The target is a eukaryotic metal-dependent protein hydrolase, possibly a single domain of it.

Target sequence: MTVPAPTIGTHNGTFHCDEALACHMLRVLPRFSASRIVRTRDPATLSTLDVLVDVGAVYDPAALRFDHHQRTFSATLCPAPPRNRTKLSSAGLVYKHFGRDVITHVLRAAGDPAPADHHLDRLFDKDANFMAAVRLAGAEFDDCVLRVARSWLPARAIVAAAMDARAPHHPSGSILVMREWAPWKEHLFDLEREADQVGDVLYVVYKDMTGDTWRLQCVPVEGAAFESRKKLPEPWRGLRDDQLSQLTGIPKCVFVHAAGFIGGNLEFDGAMEMARRAIEMP

Starting minibinder: RKMTREELKNKLEMAKFYYQDYVNQGYLPPAKDVDEGIFGFIIEEMSPKFDFTEEELEEIRNM

Every structure and outcome here is a computational prediction, and none has been measured in an experiment.

## Mutant 1: M14K+Y18L

With M14K+Y18L, computed binding goes down sharply from the starting design. Both positions sit on the binder's first helix, where M14 and Y18 rest against the target's F226 and F261. The mutant has no reliable placement on the target. Putting a charge beside those rings while shrinking a neighboring side chain plausibly spoils a hydrophobic patch, though the two effects can't be separated.

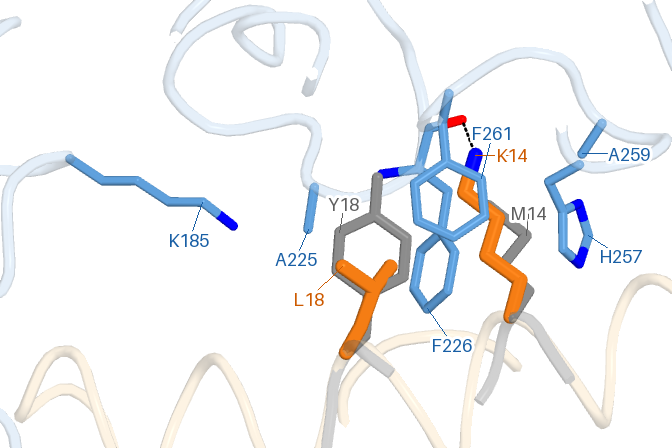
M14K+Y18L near target F226, H257 and F261, with old side chains in gray, new ones in orange and target residues in blue. Each close-up shows one of several predicted models, with close polar atoms joined by dashes; the description keeps to bonds found in a majority of the models.

## Mutant 2: V23T+F41L

V23T+F41L is strongly disfavored by the calculation. In the working design, still the starting sequence, V23 on the first helix only grazes target R147, while F41 on the second helix leans on target F226. The mutant's pose is too uncertain to read. Leucine may be a poor substitute for ring-to-ring packing, but the more polar threonine could also contribute.

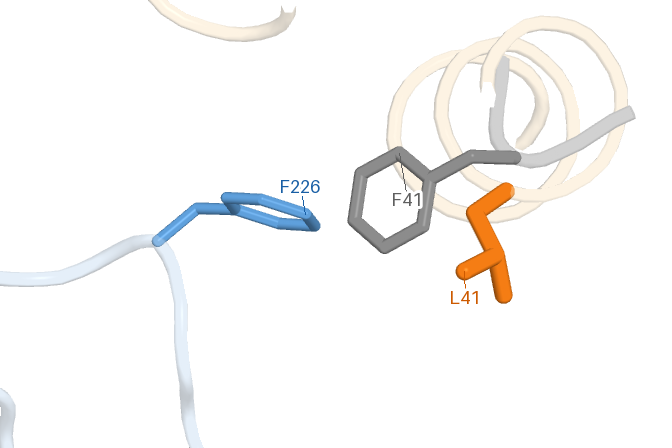
F41L beside target F226, with the mutant laid onto the working design's pose.

## Mutant 3: Q25T+E45K

Q25T+E45K comes out far behind in the prediction. Q25, at the end of the binder's first helix, lies against target W181, P183 and K185 and hydrogen-bonds to the backbone of W184 and K185. Binder E45, on the second helix, hardly meets target F226. No dependable pose emerges. Threonine is probably too short to reach that backbone, although the charge reversal at 45 may matter too.

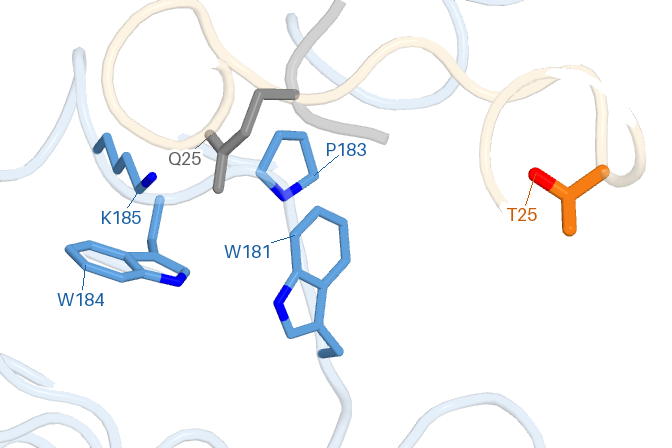
Q25T overlaid on the working design's pose, among target W181, P183, W184 and K185.

## Mutant 4: E13K+F17M

Predicted binding is greatly reduced by E13K+F17M. On the binder's first helix, E13 brushes target H257, and F17 sits against target Q217, F261 and I262. The mutant reverses a charge and trades a rigid ring for a flexible chain. Without a trustworthy structure, the contacts can't say which costs more.

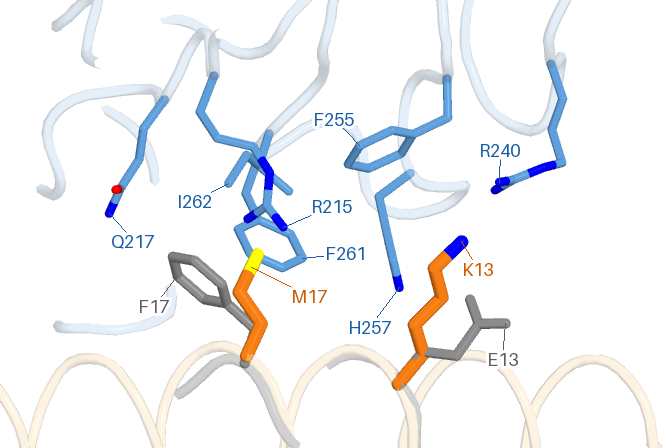
E13K+F17M on the working design's pose, near target Q217, R240, H257, F261 and I262.

## Mutant 5: Y18M+Y27E

Computed binding goes up with Y18M+Y27E. M18 keeps the tyrosine's contacts with target F226 and F261 and adds A225. Nearby, binder M14 gains packing and a backbone hydrogen bond with target H257, and binder F17 picks up target F255.

In the binder's loop, Y27 lies against target E186, so E27 brings like charges together. That looks unhelpful and suggests the gain comes from the pliable methionine, but neither mutation is tested alone. Both enter the working design.

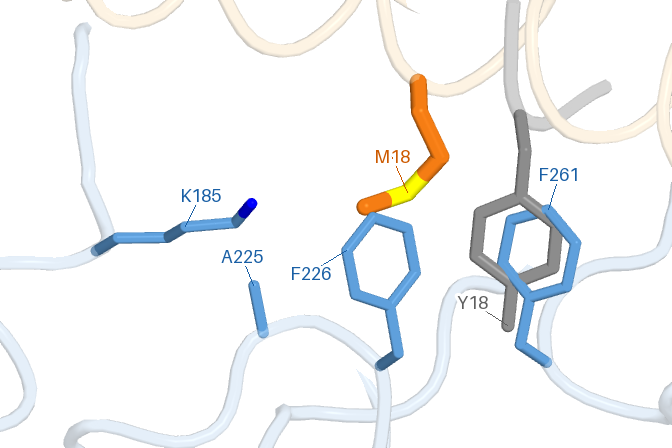
Y18M among target K185, A225, F226 and F261.

## Mutant 6: K11Y+Y22W

K11Y+Y22W, both on the first helix, is favored by the calculation. Position 11 has no lasting contact with the target before or after. Y22 skims target A225, and W22 only skims A225 and K185.

Elsewhere, binder E27 gains a salt bridge to target K185, while the losses include binder M14's hydrogen bond to target H257 and binder M18's contact with target A225. These changes don't clearly explain the gain. Both mutations are carried forward.

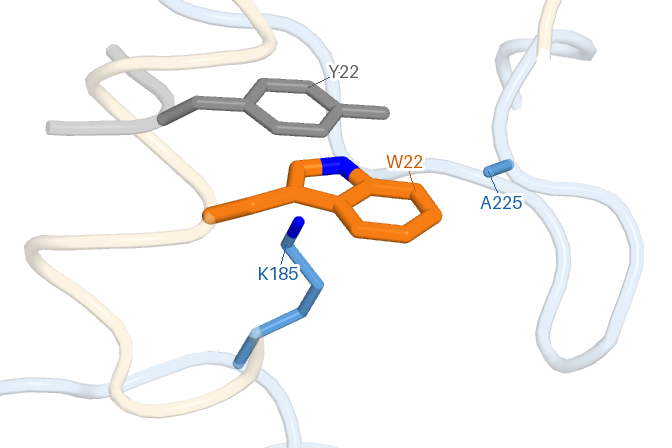
Y22W beside target K185 and A225.

## Mutant 7: N24D+G26P

N24D+G26P sends computed binding steeply down. Where the binder's first helix turns into the loop, D24 keeps the asparagine's contact with target W181 and adds P183. G26 only brushes target K126 and F130, whereas P26 meets target V148 and makes a backbone hydrogen bond with R147.

But the binder shifts, and its Q25 loses the hydrogen bonds to the backbone of target W184 and K185. Replacing flexible glycine with rigid proline may reshape the turn and pull that anchor loose.

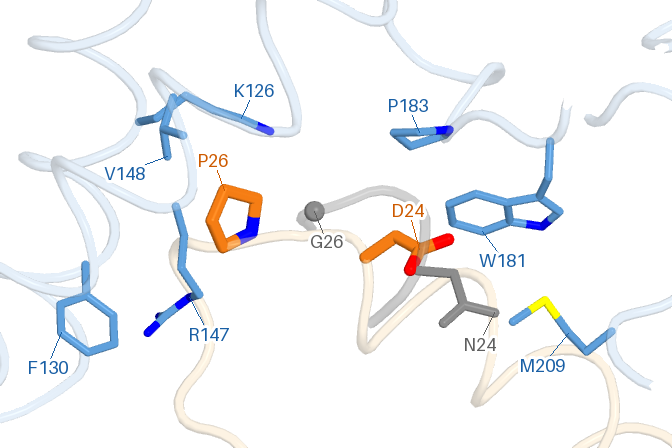
N24D+G26P with target K126, F130, R147, V148, W181 and P183.

## Mutant 8: F17L

F17L comes out ahead in the prediction. The phenylalanine touches target Q217, F261 and I262, and leucine keeps only F261. Meanwhile binder M14 regains its backbone hydrogen bond with target H257. A smaller hydrophobic side chain may let the helix settle more comfortably, so fit could matter more here than the amount of contact. L17 joins the working design.

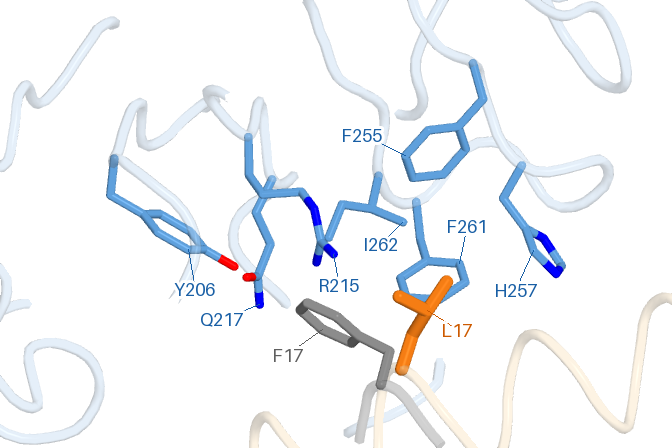
F17L among target Q217, F255, H257, F261 and I262.

## Mutant 9: M14K

On its own, M14K reduces predicted binding. Lysine keeps methionine's packing against target F226, H257 and F261, along with the backbone hydrogen bond to H257, so lost contacts aren't the explanation. The likely cost is holding a charge in an aromatic patch, partly shielded from water. M14 stays.

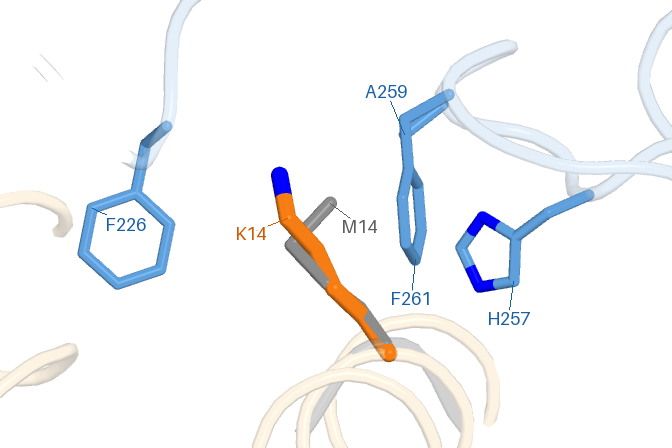
M14K against target F226, H257, A259 and F261.

## Mutant 10: L17H

The calculation disfavors L17H. Histidine reaches target F255 and I262 as well as leucine's partner F261, but binder E13 loses its packing against target H257. A polar ring probably suits this greasy spot less well than leucine does, and the working design keeps L17.

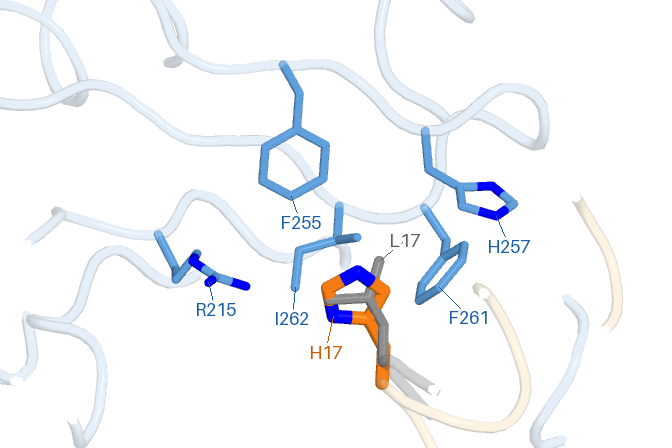
L17H near target F255, H257, F261 and I262.

## Mutant 11: M14F+L17M

M14F+L17M falls far behind in the prediction. F14 adds target A259 to methionine's contacts but drops the backbone hydrogen bond with H257. M17 spreads beyond target F261 to F255, H257 and I262.

Farther along the helix, binder N10 loses its hold on target H257 and A258, and binder E13 loses a salt bridge to target R240. The new side chains may together wedge this stretch away from its polar partners.

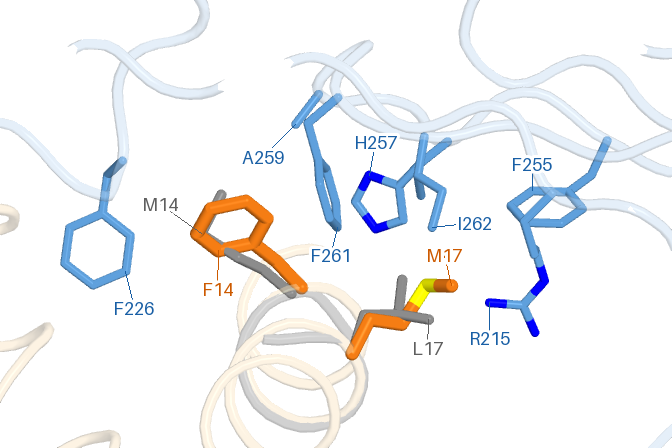
M14F+L17M near target F226, F255, H257 and F261, with the earlier binder laid onto the new pose.

## Mutant 12: F41D+K49R

Computed binding drops a long way with F41D+K49R. On the binder's second helix, F41 and K49 both press on target F226, and K49 forms a salt bridge with target E227. Neither replacement keeps a stable contact, and other binder residues now reach target N129 and A133. Aspartate is a poor match for an aromatic ring, making it a likelier cause than the conservative arginine, though neither is isolated.

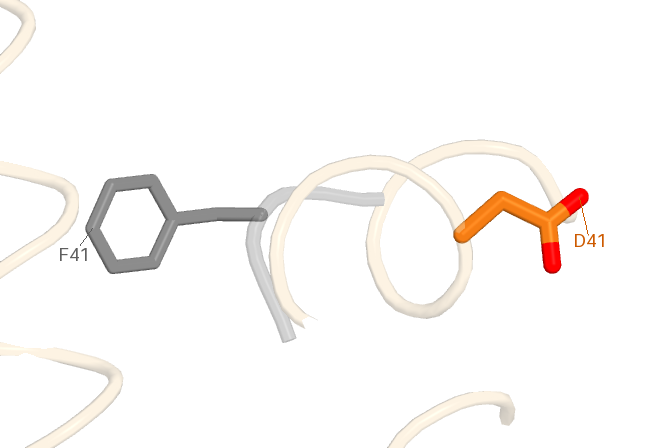
F41D with the earlier binder laid onto the new pose, and no target residue close enough to draw.

## Mutant 13: E13V+L17I

Predicted binding is reduced with E13V+L17I. V13 still touches target H257 but can't make glutamate's salt bridge to R240. I17 contacts target F255 and I262 in addition to F261, and the binder's position shifts. The missing charge pair could be responsible, as could isoleucine's branching close to the helix backbone.

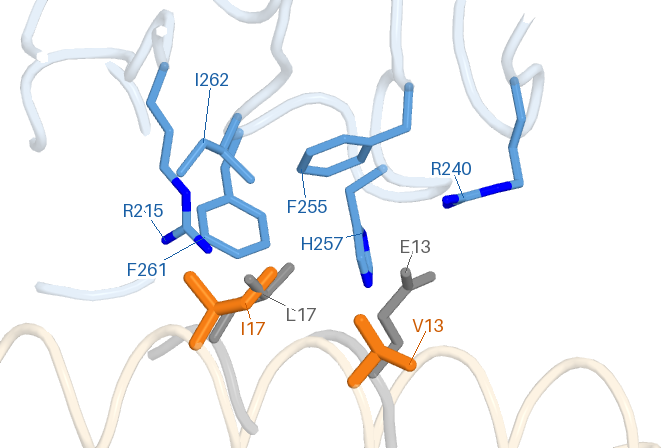
E13V+L17I with target R240, F255, H257, F261 and I262.

## Mutant 14: Q25W+F41L

The calculation heavily disfavors Q25W+F41L and finds no convincing pose for it. The mutant gives up both the glutamine that hydrogen-bonds to the backbone of target W184 and K185 and a ring that rests on target F226. Bulky tryptophan is unlikely to reproduce the amide's geometry, but either mutation could account for the drop.

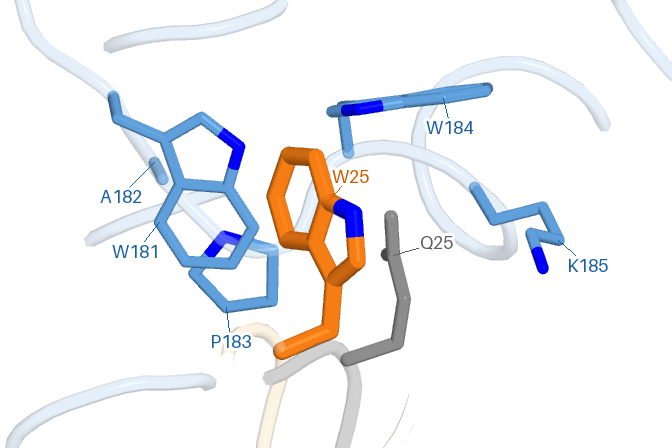
Q25W placed on the working design's pose, beside target W181 through K185.

## Mutant 15: Q25V

Q25V alone sharply reduces predicted binding. Valine is short and has no polar group to offer the backbone of target W184 and K185, and the binder can no longer be placed with confidence. As a single mutation, this is the clearest evidence that the modelled interface depends on Q25, probably through its hydrogen bonds.

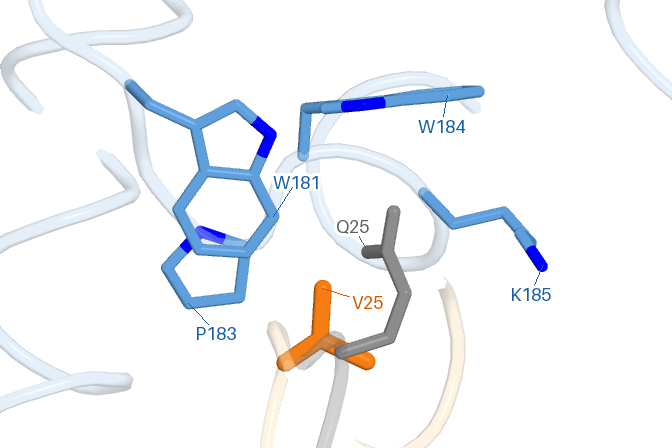
Q25V overlaid on the working design's pose, with target W181, P183, W184 and K185.

## Mutant 16: L17E+E45D

With L17E+E45D, computed binding goes far down, and no reliable pose remains. E45D keeps its charge and shortens a side chain that scarcely reaches target F226. L17E puts a carboxylate where leucine meets the nonpolar ring of target F261, so it is the more probable cause.

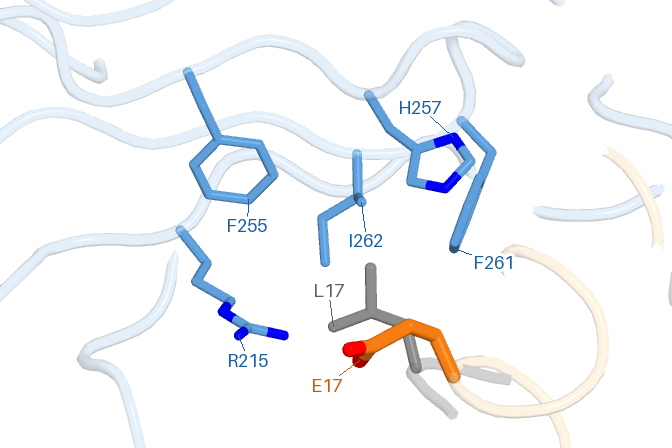
L17E near target R215, F255, H257, F261 and I262.

## Mutant 17: D21S+Q25D

D21S+Q25D ends up far behind in the prediction. On the binder's first helix, D21 makes a salt bridge with target K185 and a hydrogen bond to target Q217, while S21 only hydrogen-bonds to K185. D25 takes over the salt bridge and touches target P183, but loses the bonds to the backbone of W184 and K185. Moving the charge apparently can't replace the original polar network.

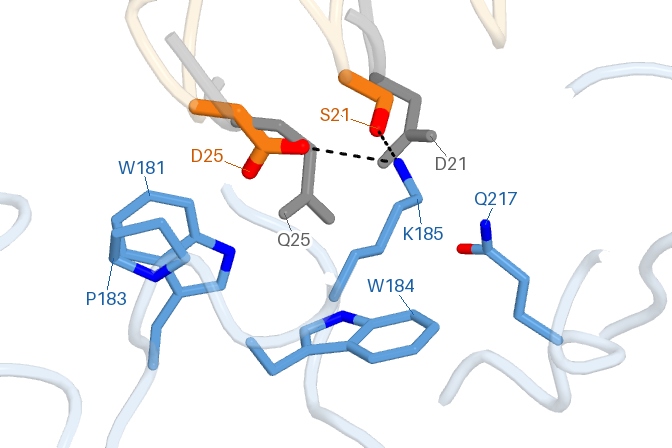
D21S+Q25D among target P183, W184, K185 and Q217.

## The final design

The best design overall is mutant 8, which carries K11Y+F17L+Y18M+Y22W+Y27E. Its predicted binding is greatly improved over the start, and its interface is modelled with confidence.

Final sequence: RKMTREELKNYLEMAKLMYQDWVNQGELPPAKDVDEGIFGFIIEEMSPKFDFTEEELEEIRNM

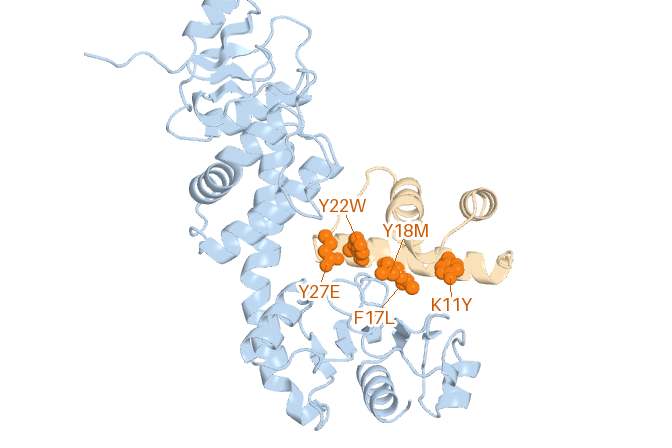
The whole final complex, with the target in pale blue, the binder in pale orange and side chains that differ from the start as orange spheres.

## What this target wants

The predictions favor a hydrophobic face over the target's F226 and F261. The binder's first helix supplies medium-sized nonpolar side chains at M14, L17 and M18, and its second helix surrounds target F226 with F41, M46, K49 and F50. Single mutations put leucine ahead of phenylalanine and histidine at 17, and methionine ahead of lysine at 14.

Around that face, the calculation favors keeping the polar anchors, most clearly a glutamine at binder position 25 that reaches the backbone of target W184 and K185. Binder E13, D21 and K49 pair with the opposite charges of target R240, K185 and E227, respectively, and binder N10 makes a backbone hydrogen bond with target H257. The individual value of these last positions is untested, as is that of binder Y11, M18, W22 and E27.

The predictions argue against charges at binder positions 14, 17 or 41, and against replacing Q25. Mutants with an aromatic ring at 14, proline at 26 or leucine at 41 also fare poorly, though always alongside another mutation. Extra contacts are not favored when they come at the expense of the existing hydrogen bonds and salt bridges.